Nanobody variants against SsrA-binding protein

Target, SsrA-binding protein from the Parcubacteria group: MKNDLPTIAENRRARFDYEVLETFDAGIELRGFEVKSAKTGHMQLAGGYVIVRGIELWLVNSHIPPYQPKNAPPDYKPDRNRRLLMHTEEIKRLAGLIKEKKSSLIPLRAYVKNNLIKIELGLARPRKKSDKREFIKKRSHEREMRETD

Starting nanobody, numbered sequentially and not by an antibody scheme: QVQLVESGGGLVQAGGSLRLSCAASGSTSRLFSLGWYRQAPGKQRELVAAIHSGYYTEYADSVKGRFTISRGNAKNTVYLQMNSLSVEDTAVYYCAAKLLFTRPSSRPLGTPDYWGQGTQVTVSS

Predicted structure:
């Protein structure tokens, strides 16, 4: 199951700000020096979003600091745009869904599969203030009723 | 709050072996990393080995090939098998934990969120 795979970053604010309608998985193009930083838990997805440009997906506003500053180019930007990897047919379907459902595409989490970093994407709609209030209440009740650590 | 309980330190002759263990308890649902740091007298605390997200292992160069970090069968438990010990390995060894939602640092390397009490490892020649 996908949820059993090691999670290395999570966009917790996204689940509060958005109602997730459907999820998708993509690879991500990373520079060699970015990989260790991400795998050791330094990747941040909060505030990130995904744009569709033609047959390409781009993750905007993700943050990966260099693991060792010496190994990064002097002009490296930790929040540079990063290309996501998905079959062209799937990207076209996703572009259609974004228009049809008037939704945004946001990164939900990063995880490792077969030693490669993958991004779970959410097709999502912003929550209204009233909906956020109800969501917070629901989540609080669920936590109070659950047997967890 | 995460509590870290360490065991397995002690005195050992050079060339010998020790196995350290660490168990994490408490609010562990967001636990991302468990690992070991060490601090010799007069030196800064340094990473020895860590497991991130139960999958990715990381080792300091000085211990590669001699030390092995592994997950235990018990939830949130890690072991550090230390072989071919030398006097330079003498230090207090600290279990350390990092949570997934650690706030961003201005530095590329984040620090652990929680520390154990430390266990002394002394290697005699």
């Amino acid at each position: 199951m996908k949820n059993d795979l090691p999670t290395i970053a999570e966009n917790r604010r996204a689940r509060f700000d958005y109602e997730v309608l459907e999820t998708f998985d993509a690879g991500i193009e990373l520079r060699g020096f970015e990989v260790k930083s991400a795998k050791t838990g330094h990747m941040q997805l909060a505030g990130g979003y995904v744009i569709v440009r033609g047959i390409e997906l781009w993750l905007v506003n993700s943050h990966i600091p260099p693991y060792q500053p010496k190994n990064a180019p002097p002009d490296y930007k930790p929040d540079r745009n990063r290309r996501l990897l998905m079959h062209t047919e799937e990207i076209k379907r996703l572009a259609g869904l974004i228009k049809e459902k008037k939704s945004s595409l946001i990164p939900l989490r990063a995880y490792v599969k077969n030693n490669l970093i993958k991004i779970e994407l959410g097709l999502a709609r912003p929550r209204k203030k009233s909906d956020k209030r109800e969501f917070i209440k629901k989540r609080s009740h669920e936590r109070e009723m659950r047997e967890t650590d | 709050q995460v509590q870290l309980v360490e065991s397995g330190g002690g005195l050992v002759q050079a060339g010998g072996s020790l196995r350290l263990s660490c168990a994490a308890s408490g609010s562990t649902s967001r636990l991302f990393s468990l690992g070991w740091y060490r601090q010799a007298p007069g030196k800064q605390r340094e990473l020895v080995a860590a497991i991130h997200s139960g999958y990715y292992t990381e080792y300091a160069d000085s211990v590669k090939g001699r030390f092995t970090i592994s997950r235990g069968n018990a939830k949130n438990t890690v072991y550090l098998q230390m072989n071919s010990l030398s006097v330079e390995d003498t230090a207090v060894y600290y279990c350390a934990a990092k949570l997934l939602f650690t706030r961003p640092s201005s530095r590329p390397l984040g620090t652990p969120d929680y520390w154990g009490q430390g266990t002394q490892v002394t290697v005699s020649s």

All structures and binding changes here are a computational model's predictions, not laboratory observations.

The first mutant is Pro104→Ser, in the binder's CDR3, where the proline rests against Gln44 in a target loop. Computed binding is essentially unchanged, and the starting design remains the parent sequence. The serine has no steady partner on the target, which suggests that the proline's contact contributes little.

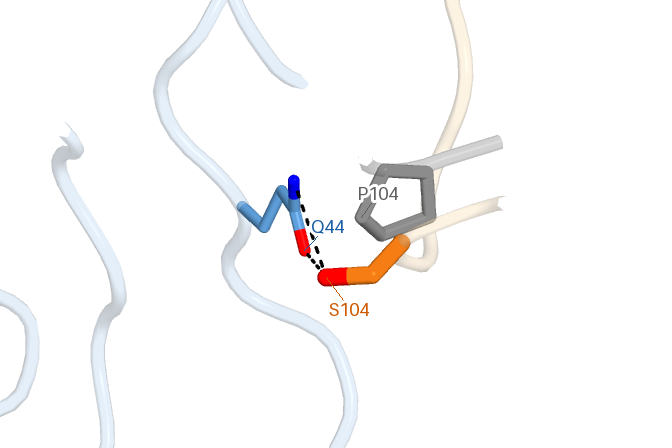
Pro104→Ser beside target Gln44, with the old side chain gray, the new one orange and target residues blue. Each close-up shows one of several predicted models, with close polar atoms joined by dashes; only those that persist from model to model count as bonds in the text.

Arg30→Ser/Lys98→Arg combines swaps in CDR1 and CDR3. Arg30 forms a salt bridge with target Glu10 and lies near the like charge of Arg12, while Lys98 hydrogen-bonds to the target's Thr40 backbone and to His42. The mutant scores far below the parent sequence and is dropped. The model cannot place it reliably on the target, and this pair alone does not show which swap is responsible.

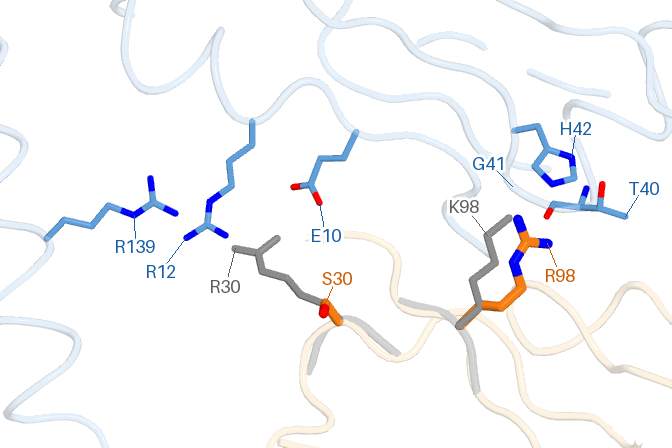
Arg30→Ser/Lys98→Arg laid onto the parent pose, near target Glu10, Arg12, Thr40 and His42.

Lys98→Arg alone changes the CDR3 residue that bonds to target Thr40 and His42. Computed binding goes up, and this mutant becomes the parent sequence. Arg98 keeps the hydrogen bond to the Thr40 backbone but not the one to His42, so the contacts do not readily explain the gain. Its longer reach and several donor groups may suit the backbone carbonyl better. The result also points to Arg30→Ser as the likely liability in the preceding pair.

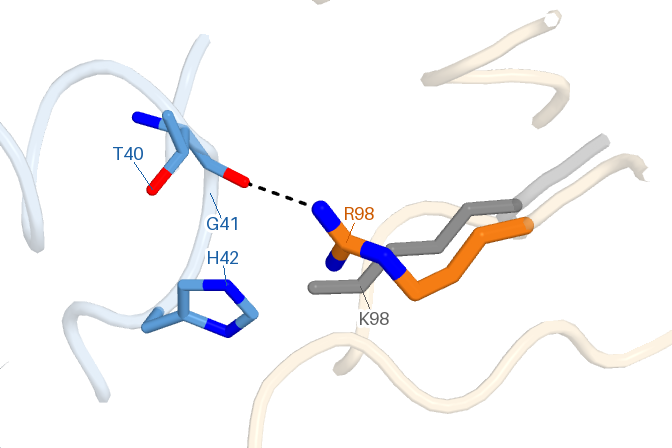
Lys98→Arg with target Thr40, Gly41 and His42.

Arg98→Thr puts a short polar residue in place of the arginine bonded to the target's Thr40 backbone. The calculation strongly disfavors it, and Arg98 stays. No dependable bound structure emerges. Threonine is probably too short to span a gap that both lysine and arginine can cross, and it also lacks their positive charge.

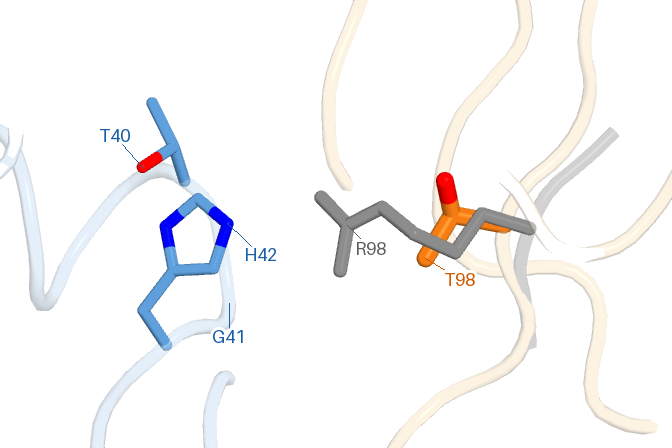
Arg98→Thr with target Thr40, Gly41 and His42.

Tyr56→Arg changes a CDR2 ring that lies against Lys36 and Thr40 on a target helix. The predicted effect is large and negative, so the tyrosine is retained. The mutant's position on the target is uncertain. A ring can lie along the hydrocarbon part of a lysine, whereas arginine plausibly loses that fit and is repelled by target Lys36 and nearby Lys39.

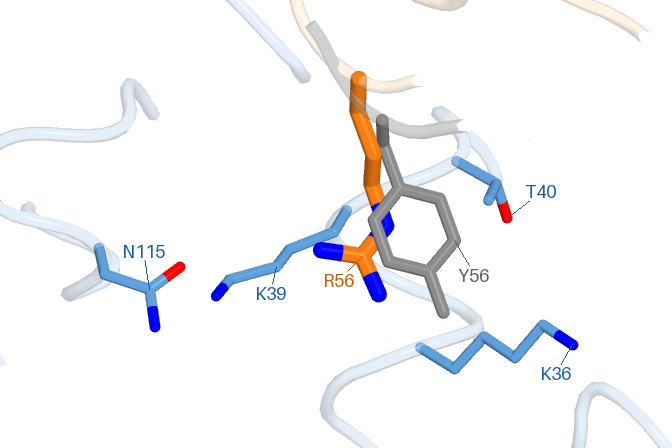
Tyr56→Arg among target Lys36, Lys39, Thr40 and Asn115.

Arg30→Tyr/Phe32→Thr alters two CDR1 residues. In the current parent sequence, Arg30 leans on target Arg12 despite their like charges, and Phe32 covers target Ile8, Thr40 and Gly41. This mutant ranks far worse and is set aside. It has no trustworthy docking from which to read contacts. Losing a ring that bridges a target strand and helix could be costly, but the swap at binder position 30 may matter as much.

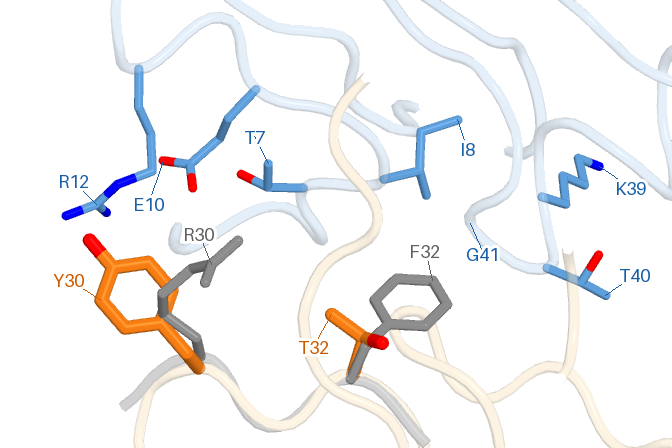
Arg30→Tyr/Phe32→Thr laid onto the parent pose, with target Ile8, Arg12, Thr40 and Gly41.

Ser53→Gly removes the side chain of a CDR2 residue that hydrogen-bonds to the backbone of target Thr7. The mutant scores above the parent sequence and replaces it. Gly53 only grazes target Pro6, but the binder's Tyr55 gives up a hydrogen bond to target Asn115 and gains one to the Lys39 backbone. Glycine allows backbone shapes that other residues resist, so the benefit may come from the loop seating Tyr55 more comfortably.

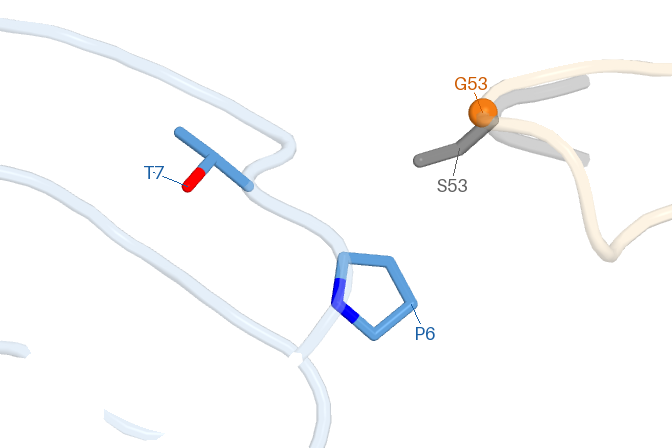
Ser53→Gly next to target Pro6 and Thr7.

Glu58→Ile, also in CDR2, replaces an acid that forms a salt bridge with target Lys36 and a hydrogen bond with Tyr67. Computed binding goes down sharply, and Glu58 is kept. Isoleucine still touches Lys36 but can make neither polar interaction, and binder Tyr55 loses its bond to the Lys39 backbone. New hydrogen bonds from binder Arg98 and the Gly110 backbone to target His42 do not make up the difference. This lysine-rich patch appears to need the complementary charge.

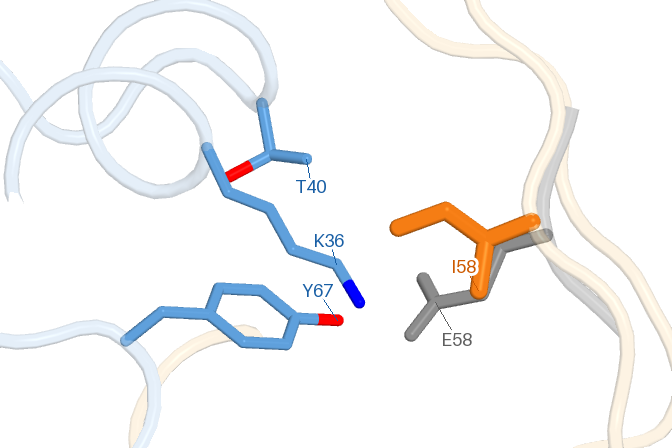
Glu58→Ile with target Lys36, Thr40 and Tyr67.

Arg98→Thr/Leu100→Phe lies within CDR3. Arg98 bonds to the target's Thr40 backbone and rests on His42, while Leu100 sits against target Ile8 and Glu10. The pair is heavily disfavored by the calculation and is not carried forward. The model settles on no clear binding mode. Arg98→Thr was already very costly alone, so little can be concluded about the phenylalanine except that it does not rescue the mutant.

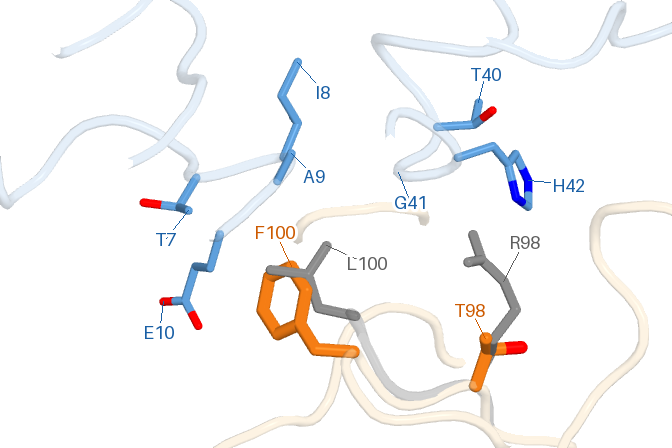
Arg98→Thr/Leu100→Phe laid onto the parent pose, with target Ile8, Glu10, Thr40 and His42.

Arg30→Ser, now on its own, takes away the CDR1 arginine that lies against the similarly charged target Arg12. The mutant ranks far worse, and Arg30 stays. No reliable complex is predicted. Removing an apparent repulsion might be expected to help, so the parent's contacts explain this poorly. The long side chain may supply useful packing, or an attraction to nearby target acids such as Glu10, its partner in the starting design.

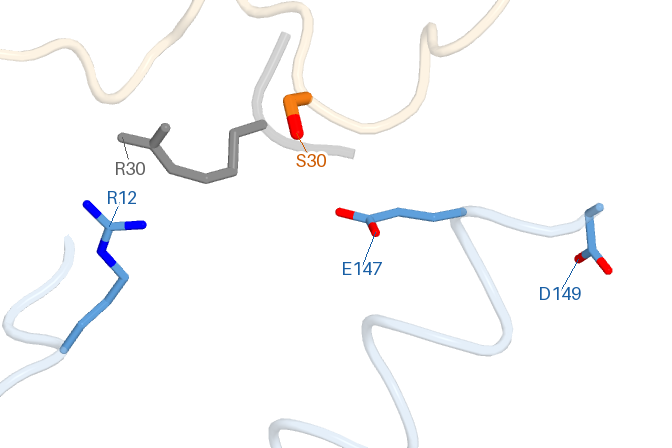
Arg30→Ser with target Arg12, Glu147 and Asp149.

Tyr55→Glu changes a CDR2 residue that nestles against target Pro6, Ile8 and Val112 and hydrogen-bonds to the Lys39 backbone. The predicted effect is negative, leaving the parent sequence as it is. Of those contacts, glutamate keeps only Pro6. A carboxylate is probably a poor match for this nonpolar patch, and unlike a tyrosine hydroxyl it cannot donate a hydrogen bond to a backbone carbonyl.

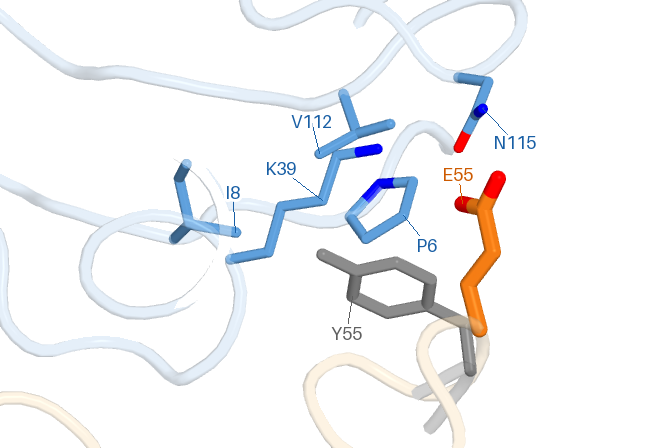
Tyr55→Glu among target Pro6, Ile8, Lys39 and Val112.

Phe32→Arg/Arg98→Pro replaces both the CDR1 ring over target Ile8, Thr40 and Gly41 and the CDR3 arginine that engages Thr40 and His42. Computed binding goes far down, and neither swap is kept. The bound arrangement is unresolved. Either change could be enough: the first brings a charge onto a largely nonpolar surface, and the second removes a hydrogen-bond donor while constraining the backbone.

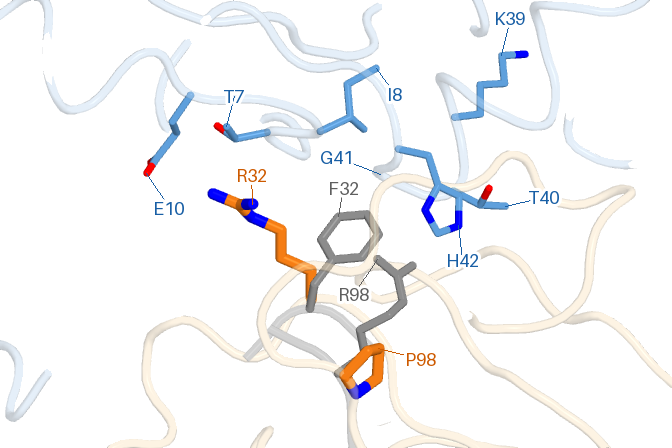
Phe32→Arg/Arg98→Pro laid onto the parent pose, with target Ile8, Thr40, Gly41 and His42.

Leu100→Asp puts an acid where the CDR3 leucine contacts target Ile8 and Glu10. It scores far below the parent sequence, which keeps its leucine. Asp100 does form a salt bridge with target Arg12, and binder Phe101 gains contacts with target Ile8, Ala9 and Glu10, but binder Tyr55 loses its bond to the Lys39 backbone. The new ion pair probably cannot repay the loss of leucine's nonpolar packing and the cost of stripping water from a carboxylate near Glu10.

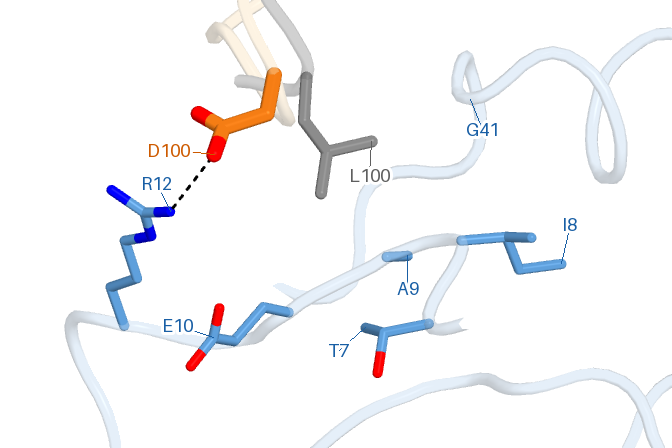
Leu100→Asp with target Ile8, Ala9, Glu10 and Arg12.

Phe32→Asp/Leu109→Val changes the CDR1 contact with target Ile8, Thr40 and Gly41, together with a CDR3 leucine lying against the target loop residues His42, Pro65 and Tyr67. The predicted effect is strongly negative, and the mutant is discarded. Its placement is too uncertain to assign contacts. Trading a large hydrophobic ring for a small acid is the more drastic change and the likelier cause, though the two swaps are not separated.

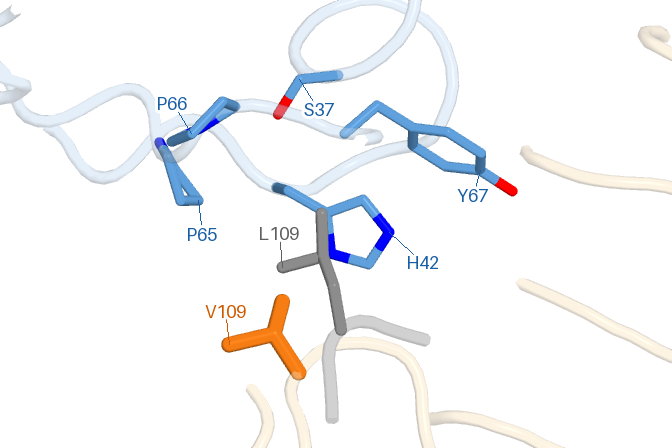
Leu109→Val laid onto the parent pose, with target His42, Pro65 and Tyr67.

Thr102→Ser/Leu109→Pro makes two swaps in CDR3. Thr102 only brushes target Gln44, and Leu109 lies against target His42, Pro65 and Tyr67. The calculation favors this mutant, which becomes the parent sequence. Ser102 has glancing contacts with target Arg12, Gln44 and Ala46, and Pro109 keeps the leucine's partners. Elsewhere, the binder's Gly110 backbone gains a hydrogen bond to target His42, and binder Arg30 comes against target Glu147. Proline may hold the loop in a shape that presents Gly110 well, but the gain can be credited only to the pair.

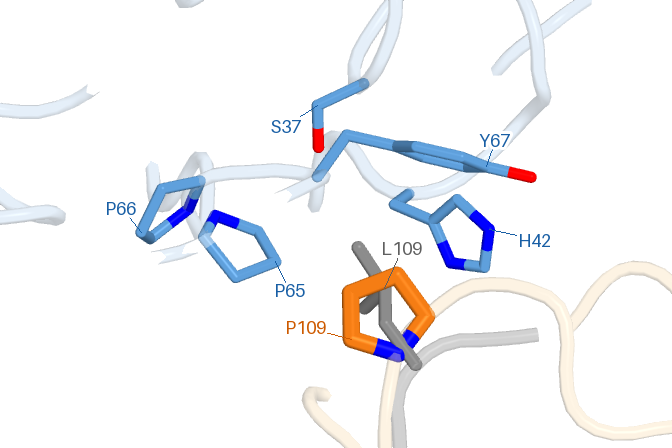
Leu109→Pro with target His42, Pro65, Pro66 and Tyr67.

Tyr55→Ala/Arg98→Tyr spans CDR2 and CDR3. Tyr55 contacts target Pro6, Ile8, Lys39 and Val112 and bonds to the Lys39 backbone, while Arg98 engages the target's Thr40 backbone and His42. The mutant ranks far worse and is dropped. The model finds no convincing way to seat it. Alanine is probably too small to cover the nonpolar patch, and tyrosine lacks arginine's charge and flexibility, so both swaps may contribute.

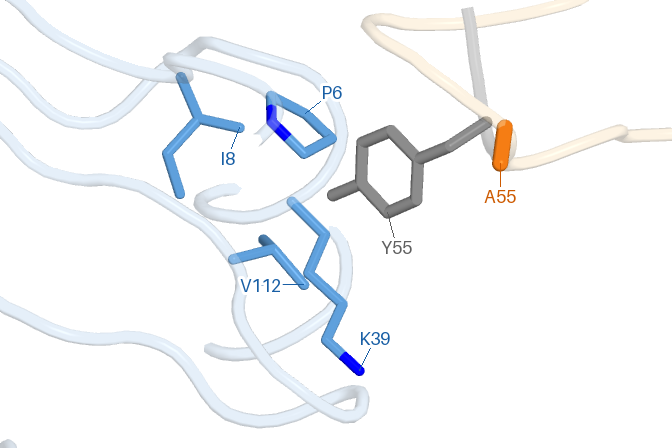
Tyr55→Ala laid onto the parent pose, with target Pro6, Ile8, Lys39 and Val112.

His52→Tyr/Arg103→Ser changes a CDR2 histidine resting on target Thr40 and a CDR3 arginine at the target's C terminus. Arg103 lies against target Asp149 and bonds to that residue's backbone, while its own backbone bonds to target Gln44. Computed binding goes down steeply, and the parent sequence stands. There is no dependable structure to inspect. The larger ring might crowd Thr40, or serine might fall short of Asp149, and this mutant cannot distinguish the two.

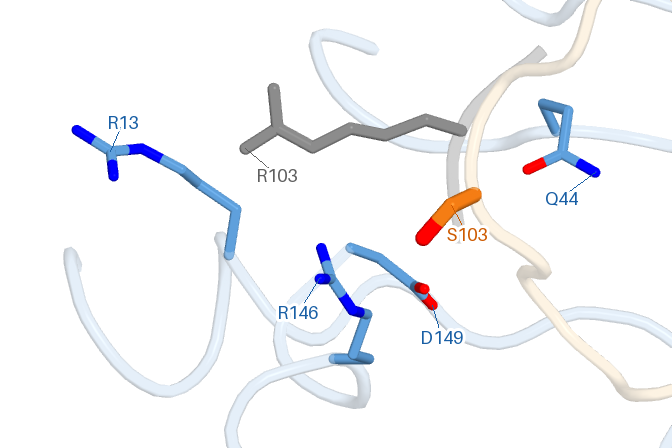
Arg103→Ser laid onto the parent pose, with target Arg13, Gln44, Arg146 and Asp149.

Ser27→Asn/Phe32→Tyr makes two conservative swaps in CDR1, where Ser27 just reaches target Glu147 and Phe32 covers target Ile8, Thr40 and Gly41. The mutant scores far below the parent sequence and is not kept. Its binding geometry is poorly defined. Since Ser27 is peripheral, the added tyrosine hydroxyl is the more natural suspect, perhaps lacking room or a bonding partner, but an effect of the asparagine is not excluded.

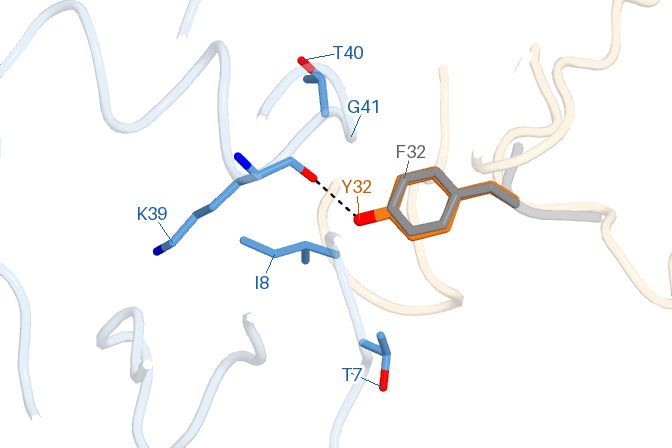
Phe32→Tyr with target Thr7, Ile8, Lys39, Thr40 and Gly41.

The top-ranked variant carries Ser53→Gly/Lys98→Arg/Thr102→Ser/Leu109→Pro. Its computed binding is far better than that of the starting design, and its interface is predicted with moderate confidence.

Its sequence is: QVQLVESGGGLVQAGGSLRLSCAASGSTSRLFSLGWYRQAPGKQRELVAAIHGGYYTEYADSVKGRFTISRGNAKNTVYLQMNSLSVEDTAVYYCAARLLFSRPSSRPPGTPDYWGQGTQVTVSS

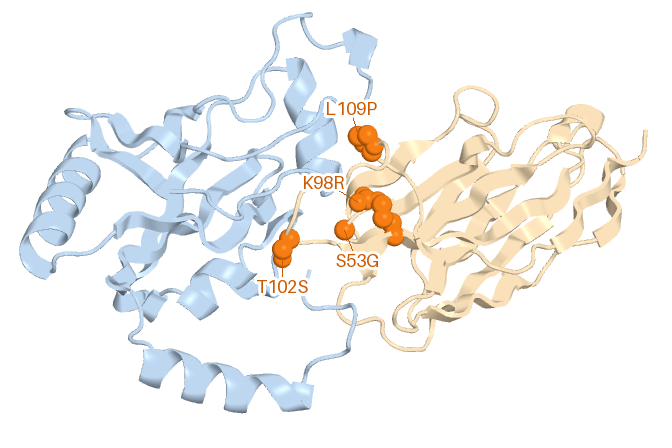
The whole final complex, with the target pale blue, the binder pale orange and side chains that differ from the start as orange spheres.

Against this target, the predictions favor nonpolar cover for the Ile8 strand and the neighboring helix from Lys36 to Thr40. The binder supplies it with Phe32, Leu100, Tyr55 and Tyr56, and His52 also rests on the helix. Single swaps to glutamate at 55, arginine at 56 or aspartate at 100 all lower computed binding, the last despite a new salt bridge. Every mutant lacking Phe32 ranks far worse, although each carries a second swap.

Around that core, the predictions favor particular charged side chains on the binder. Position 58 is best left as a glutamate facing target Lys36 and Tyr67. Position 98 calls for a long, positive donor to the target's Thr40 backbone, with arginine ahead of lysine. Position 30 also favors arginine, which in the final model forms a salt bridge with target Glu147 while lying beside Arg12. Binder Arg103 reaches target Asp149, though its separate worth is untested.

In the supporting loops, the predictions favor glycine at binder position 53 and proline at 109 together with serine at 102, while 104 accepts either proline or serine. They argue against adding charge to the nonpolar core, making position 58 hydrophobic, or exchanging Arg30 or Arg98 for a short polar residue.